Designing an antibody against a DUF3791 protein

The surface this antibody Fv covers is mostly helical, with an arginine-bearing stretch beside an acidic loop and helix. It belongs to the target, a DUF3791 domain-containing protein from an unclassified Adlercreutzia. Every structure here is a model, and every effect on binding is predicted from those models rather than measured.

Target sequence: MDRQREITYMQVRMARCAMRTWDATLSQVSQRFAKYDVTAYIEQNYDLLHLEGDEAVFEDVAAYVNRREAEEHAQAR

Starting antibody: VH: QVQLVQSGAEVRKPGASVKVSCKASGDSFTDYYLSWVRQAPGQGLEWMGSIDPFIGYTAYAQKFQGRVTITADESTSTAYMELSSLRSEDTAIYYCAREDETTGGMGSWGKGTLVTVSS VL: DIQMTQSPSTLSASIGDRVTITCRASEGVSSYLAWYQQKPGKAPKLLIYKTSNLQSGAPSRFSGSGSGTDFTLTISSLQPDDFATYYCQQYKRQIKTFGGGTKLEIK

Folding the sequences together gives this model.
Amino acid sequence: MDRQREITYMQVRMARCAMRTWDATLSQVSQRFAKYDVTAYIEQNYDLLHLEGDEAVFEDVAAYVNRREAEEHAQAR
Amino acid sequence: QVQLVQSGAEVRKPGASVKVSCKASGDSFTDYYLSWVRQAPGQGLEWMGSIDPFIGYTAYAQKFQGRVTITADESTSTAYMELSSLRSEDTAIYYCAREDETTGGMGSWGKGTLVTVSS
Amino acid sequence: DIQMTQSPSTLSASIGDRVTITCRASEGVSSYLAWYQQKPGKAPKLLIYKTSNLQSGAPSRFSGSGSGTDFTLTISSLQPDDFATYYCQQYKRQIKTFGGGTKLEIK
């Protein structure tokens, strides 16, 4: 399995985690992931993230999204 | 709800290999990791390894690295665990278990397959 | 691999007792810690996930606490159905590990 496929799979698994945790549809999750560049974040950090189980990876991803949202709110003021 | 149905008991001689199957029903086979956990008589649980059936990615506990091979067949919704170079201390009940996506724990378990290794 | 150490290995208690079982990880596992209950001749059953969350269908007398390396499973008032072996398991890493187990016996 090549590295790009492994990265894509992690992105898909994190989208599924987000659907459950945020009680959201795949469309809603995909839009939010796109808004905050989550797929790029996962790709850029893959070498560290793939050592972790999915729960730990998702909490990292969620923390990243929360930081981006806080930055967005601060700039909109 | 997923049900995990395992193959029947096996008897092997030292040095042989054994392959145990675990058929999943009720849910999408490729959506969740499937793990193998063994338990020797009177002993605790040992996590052996897991497979992501979507891409075939496997992870193995250090103790079993090089002797265990976990595979999956999407067309039959069946995972397999093969343990080679068997020793008497490999006598155990071998469970398959599936990760519960909501909890992250192993929420669904097969009933176990007894593997006996004796001369 | 992360080593998980449970204590005690065997615990004798009476119905109605408050029971505490501990689990220690060799490295920090944050809150990615599960507890399983196993009765003789049966597969393990998930009881607690993410340190303190009760699995659906598990009795409310079970609770979990801890963080990092030190974790506790508590049964507030022991019932006959609770005599079993309990295992902790970390899932912070891709490679999972179980504790050695605690056998809870009737006194």

Numbering runs sequentially along each chain. Antibody residues carry VH or VL, and all others belong to the target. Each mutant is made from, and compared with, the baseline, the best design so far.

1. What is the predicted binding outcome of VL p.Lys92Arg? This CDR-L3 lysine forms a salt bridge with Glu52 and a backbone hydrogen bond with Gly53. There is no meaningful shift. Arginine keeps both, so either positive side chain seems to serve.

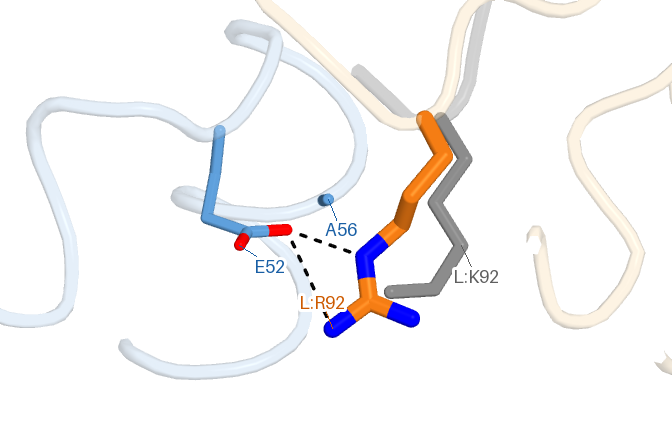
VL p.Lys92Arg near Glu52 and Ala56, with the old side chain gray, the new one orange and target residues blue. Throughout, dashed lines are the polar contacts of just the one model drawn; the text goes by what most predictions agree on, which may be fewer bonds.

2. Would VH p.Phe54Tyr, which adds a hydroxyl to a CDR-H2 ring lying against Tyr9, leave the antibody binding any differently? No, essentially no differently, by prediction. The tyrosine rests on Arg16 instead, apparently trading one contact for a comparable one.

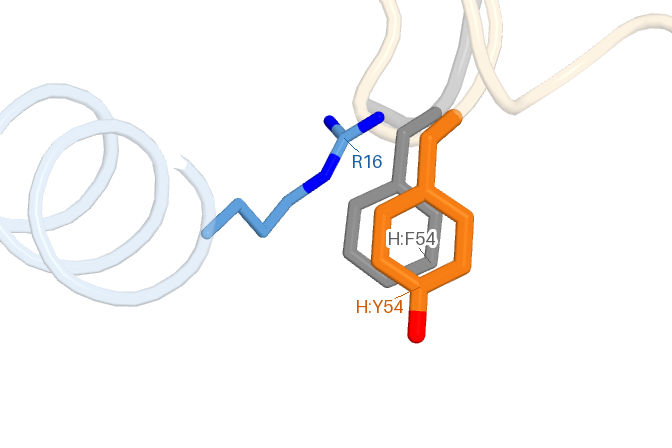
VH p.Phe54Tyr near Arg16, with the old binder overlaid on the new pose.

3. Is VH p.Asp52Gly an upgrade, given that this CDR-H2 aspartate only grazes Arg13? No, it is a predicted sideways move. Glycine brushes Tyr9, while VH Pro53 gains contact with Arg13, VH Phe54 meets Val12 and VH Ile55 loses Tyr9. These changes may roughly cancel.

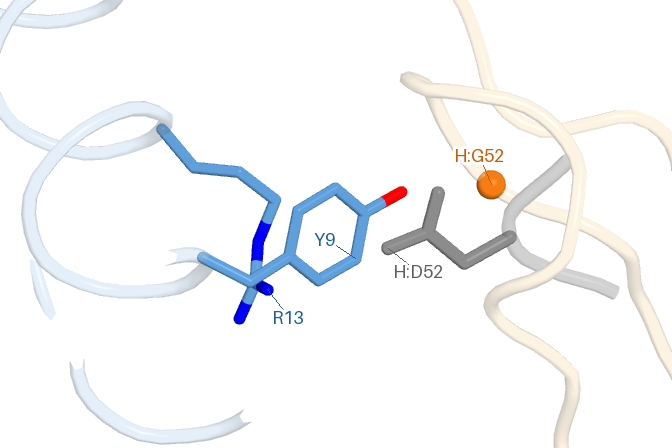
VH p.Asp52Gly with Tyr9 and Arg13.

4. What does VL p.Tyr32Phe do to binding? This CDR-L1 tyrosine lies against Glu55, Ala56 and Glu59, hydrogen bonding to Glu59 and the backbone of Glu55. The prediction is an improvement. Phenylalanine loses both hydrogen bonds but still covers all three residues. A partly buried hydroxyl must repay the cost of shedding water, and perhaps this one does not. The mutant becomes the baseline.

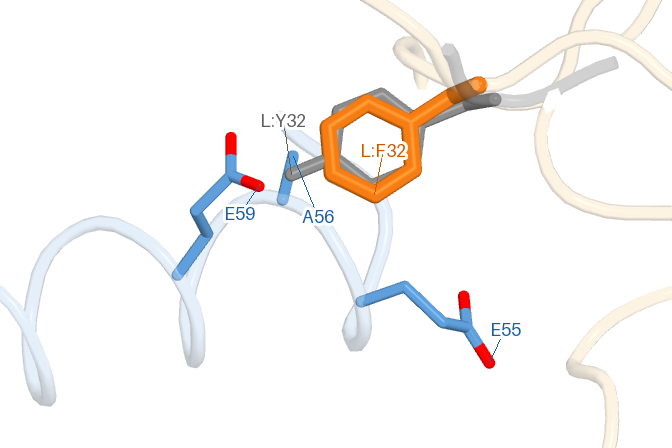
VL p.Tyr32Phe with Glu55, Ala56 and Glu59.

5. Would VH p.Phe54Ile change binding, now that the baseline's ring only skims Arg16? No, it is expected to stay much the same. Isoleucine touches Arg16 just as lightly, suggesting that an aromatic ring is optional. A salt bridge appears between VH Glu101 and Arg20 without a clear benefit.

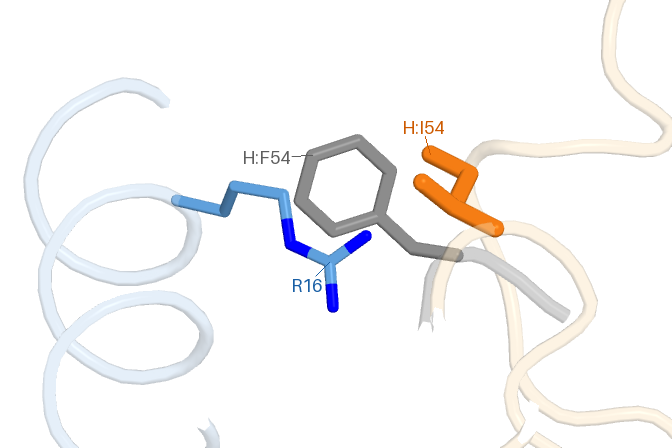
VH p.Phe54Ile near Arg16, with the old binder overlaid on the new pose.

6. Is VH p.Phe54Gly, which removes that same lightly touching side chain altogether, an upgrade? No, the models make it a sideways move. Glycine has no lasting target contact, and VH Glu101 settles against Arg20. With tyrosine, isoleucine and glycine all tolerated, this position probably contributes little.

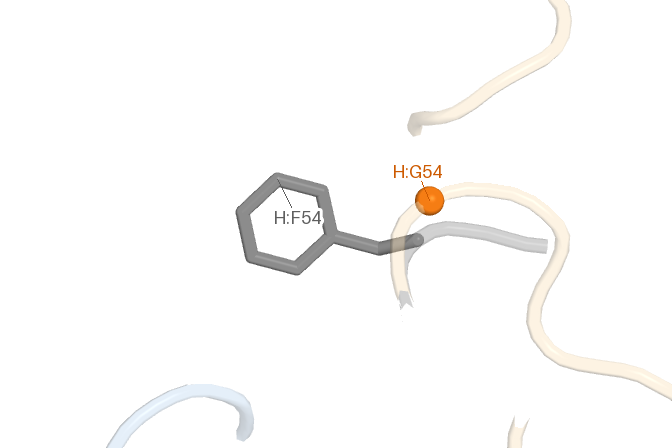
VH p.Phe54Gly, with the old binder overlaid on the new pose and no target residue close enough to draw.

7. What comes of VH p.Tyr32Ser/p.Phe54Gly, which removes both a CDR-H1 ring resting on Arg20 and the ring skimming Arg16? No meaningful shift is predicted. Neither new residue keeps a steady hold on the target, so both aromatic contacts look dispensable.

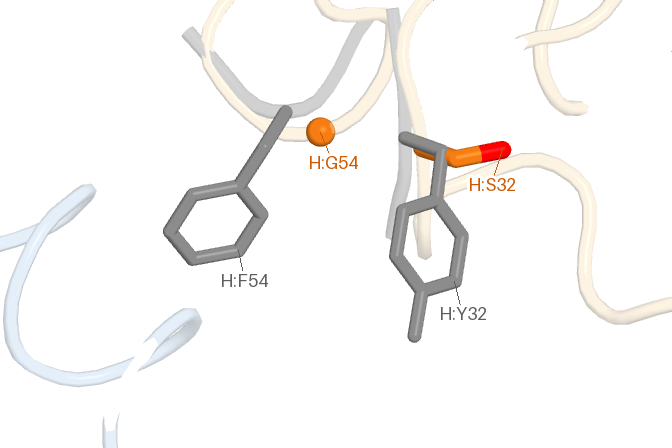
VH p.Tyr32Ser/p.Phe54Gly, with the old binder overlaid on the new pose and no target residue close enough to draw.

8. Would VL p.Arg93Tyr, replacing a CDR-L3 arginine that pairs with Glu52, make the antibody bind differently? Yes, more weakly, according to the prediction. Tyrosine only brushes Leu51, Glu52 and Gly53. The lost charge pair is the likely cause, and a salt bridge gained between VH Glu101 and Arg20 does not make up for it.

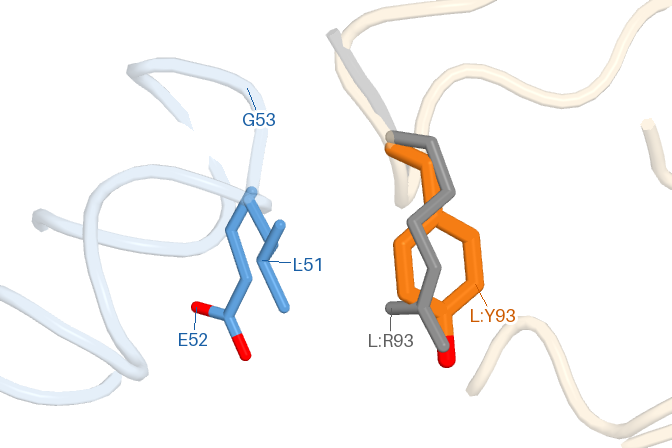
VL p.Arg93Tyr with Leu51, Glu52 and Gly53.

9. Is VL p.Tyr91Trp, enlarging a CDR-L3 ring that sits against Glu55, an upgrade? No, it is a large predicted downgrade. The mutant cannot be placed reliably on the target, so there are no new contacts to interpret. The bulkier indole may simply not fit.

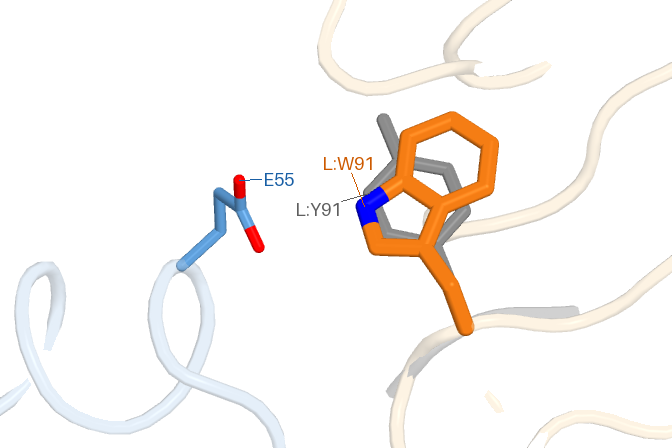
VL p.Tyr91Trp with Glu55.

10. What is the outcome of VH p.Asp31Asn, which neutralizes a CDR-H1 aspartate salt-bridged to Arg16? Computed binding shows no meaningful shift. Asparagine keeps only a glancing contact with Arg16. Salt bridges exposed to water often contribute little, which may be the case here.

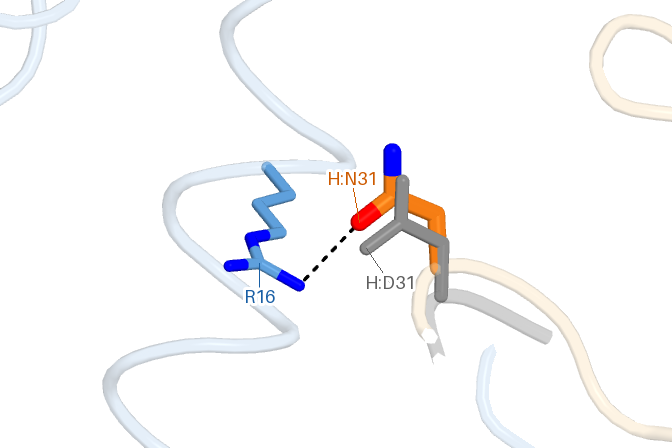
VH p.Asp31Asn with Arg16.

11. Would VH p.Asp31Leu/VL p.Phe32Val alter binding? The aspartate pairs with Arg16, and the phenylalanine covers Glu55, Ala56 and Glu59. Yes, predicted binding is far weaker, and the models settle on no dependable arrangement. Since asparagine is tolerated at VH 31, suspicion falls on the lost VL ring, but leucine could also be harmful and neither substitution is tested alone.

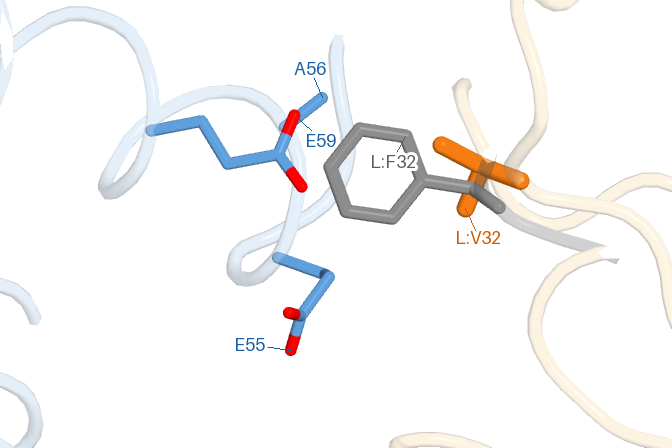
VL p.Phe32Val with Glu55, Ala56 and Glu59.

12. Is VL p.Lys50Arg an upgrade on the CDR-L2 lysine that forms a salt bridge with Glu59? No, it is expected to be a sideways move. Arginine keeps the bridge, and its broader charged group seems to add nothing.

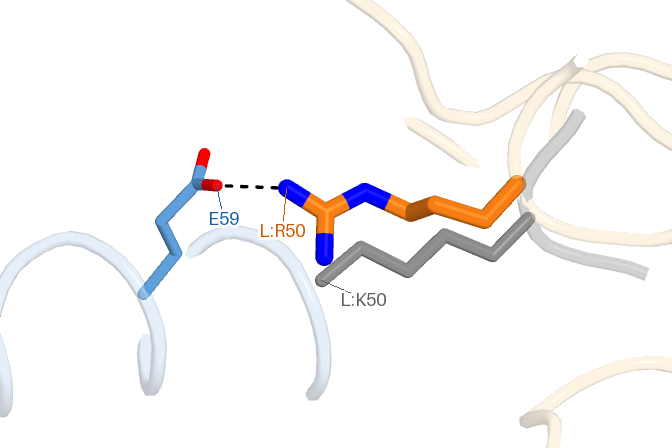
VL p.Lys50Arg with Glu59.

13. What follows from VH p.Thr30Trp/VL p.Lys92Ser? The CDR-H1 threonine grazes Arg16, while the lysine pairs with Glu52 and bonds through its backbone to Gly53. The result is a reduction in predicted binding. Tryptophan still only grazes Arg16, and serine keeps the backbone bond but loses the salt bridge. Charge loss would fit the tolerance of arginine at VL 92, though the tryptophan may share the blame.

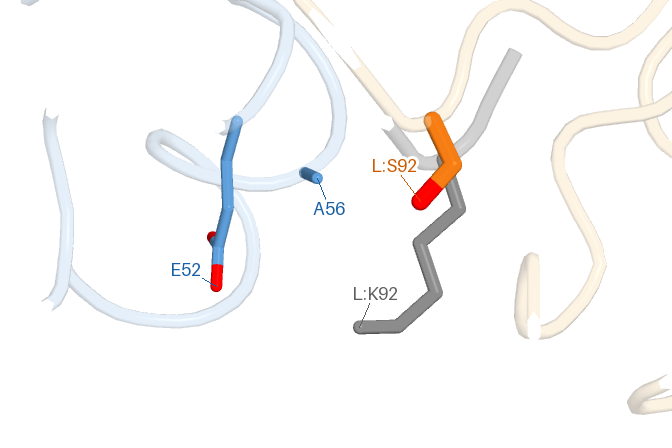
VL p.Lys92Ser with Glu52 and Ala56.

14. Would VH p.Glu101Ile/VL p.Gln94Lys leave the antibody binding differently? The CDR-H3 glutamate makes a backbone hydrogen bond with Arg20, and the CDR-L3 glutamine bonds backbone to backbone with Leu51. Yes, it is predicted to bind more strongly. Isoleucine nestles against Arg16, Cys17 and Arg20, and VH Thr102 also gains contact with Arg20. Lysine keeps the Leu51 bond and adds one to the backbone of His50. Nonpolar packing along the arginine stems, the extra hydrogen bond, or both could be responsible. Both substitutions enter the baseline.

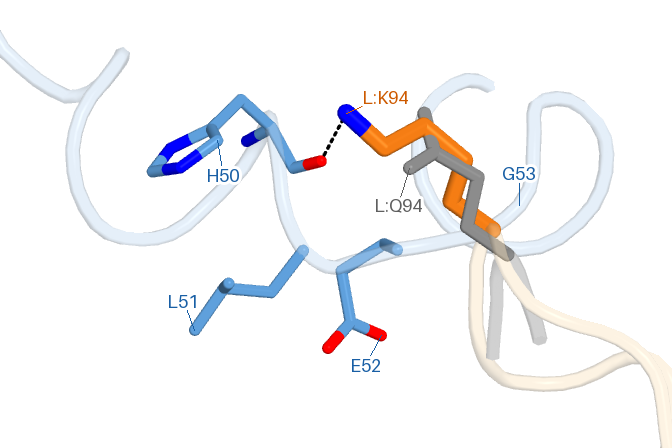
VL p.Gln94Lys with His50, Leu51, Glu52 and Gly53.

15. Is VH p.Tyr32Trp/p.Asp52Lys an upgrade? In this baseline, the tyrosine just reaches Arg20 and the aspartate forms a salt bridge with Arg16. No, it is a steep predicted downgrade, with no trustworthy placement on the target. Smaller residues were tolerated at both positions earlier, so the trouble may be what is added: a positive charge near Arg13 and Arg16, a bulky ring, or both.

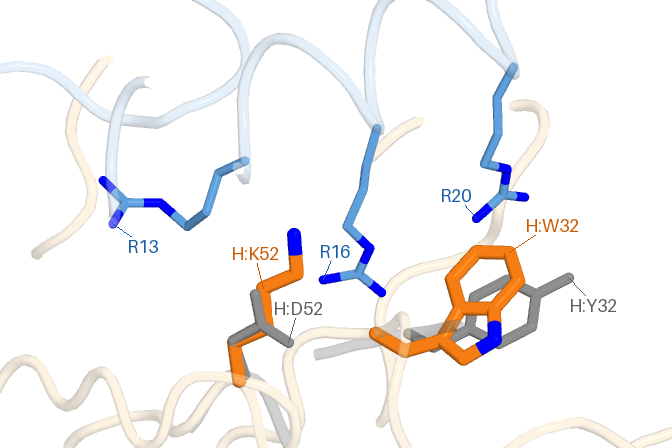
VH p.Tyr32Trp/p.Asp52Lys with Arg13, Arg16 and Arg20, the mutant overlaid on the earlier design's pose.

16. What is the effect of VH p.Thr103Ser, at a CDR-H3 position in faint contact with Glu55? The models show no meaningful shift in binding. Serine makes the same faint contact, so the methyl group appears unimportant.

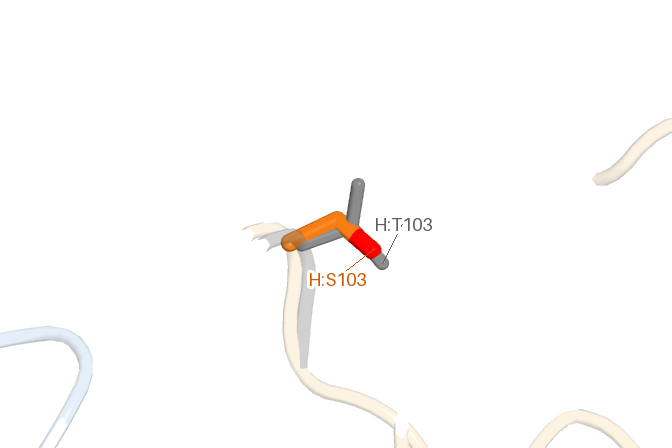
VH p.Thr103Ser, with no target residue close enough to draw.

17. Would VH p.Gly105Thr affect binding, when this CDR-H3 glycine has no lasting contact with the target? Yes, the mutant is expected to bind more weakly. Threonine makes no steady contact either, and VH Tyr33 even gains a hydrogen bond to Arg13, so the contacts do not explain the loss. The loop may need glycine's small size or flexibility.

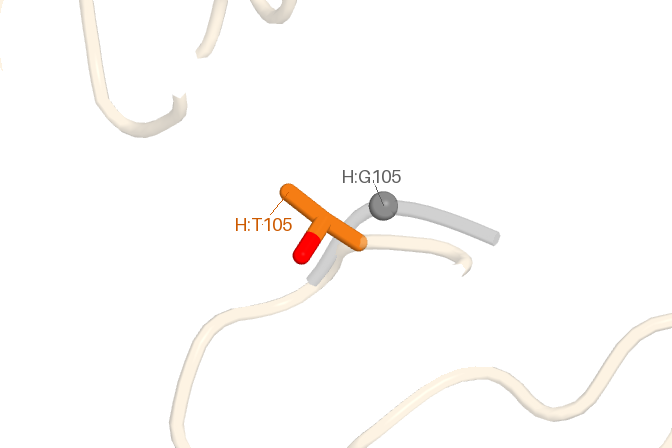
VH p.Gly105Thr, with no target residue close enough to draw.

18. Is VH p.Tyr57Trp, enlarging a CDR-H2 ring that rests on Arg13, an upgrade? Yes, it is a predicted upgrade. Tryptophan keeps Arg13, extends onto Tyr9 and hydrogen bonds to Glu6, while VH Tyr33 also comes to lie against Arg13. The indole's wider face and NH donor probably suit this patch of helix. The mutant becomes the baseline.

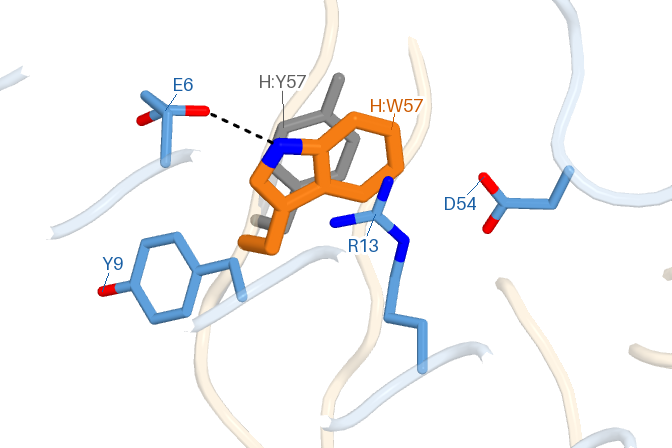
VH p.Tyr57Trp with Glu6, Tyr9, Arg13 and Asp54.

That mutant is the best design overall, carrying VH p.Tyr57Trp/p.Glu101Ile and VL p.Tyr32Phe/p.Gln94Lys. Its interface is modelled with confidence, and its predicted binding is far better than that of the starting antibody.

Final antibody: VH: QVQLVQSGAEVRKPGASVKVSCKASGDSFTDYYLSWVRQAPGQGLEWMGSIDPFIGWTAYAQKFQGRVTITADESTSTAYMELSSLRSEDTAIYYCAREDITTGGMGSWGKGTLVTVSS VL: DIQMTQSPSTLSASIGDRVTITCRASEGVSSFLAWYQQKPGKAPKLLIYKTSNLQSGAPSRFSGSGSGTDFTLTISSLQPDDFATYYCQQYKRKIKTFGGGTKLEIK

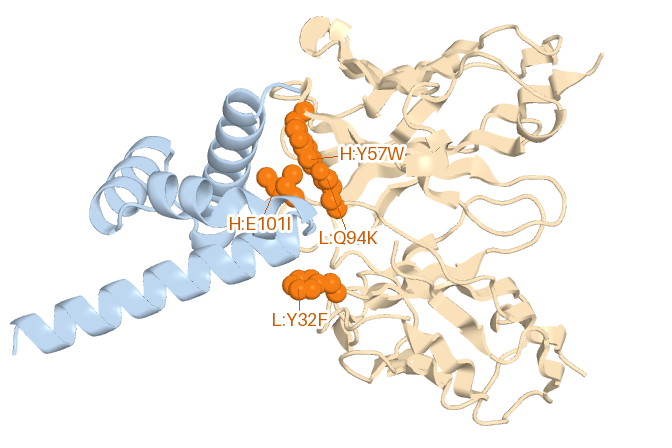
The final complex, with the target pale blue, the binder pale orange and side chains that differ from the start as orange spheres.

What, then, does this target want? On its acidic side, the predictions favor positive partners: arginine at VL 93 and lysine or arginine at VL 92 for Glu52, and either at VL 50 for Glu59. They favor phenylalanine at VL 32 and tyrosine at VL 91 against Glu55, with CDR-L3 backbone bonds to Leu51 and Gly53.

On the arginine-bearing helix, they favor packing: tryptophan at VH 57 across Tyr9 and Arg13, and isoleucine at VH 101 along Arg16, Cys17 and Arg20, the latter supported only together with lysine at VL 94. VH 54 is permissive, and VH 31 and VH 103 accept conservative changes.

The predictions argue against removing the charges facing Glu52, enlarging VL 91 to tryptophan, or replacing VH Gly105 with threonine. Shrinking the VL 32 ring and placing lysine at VH 52 also look risky, though each appears only alongside another substitution.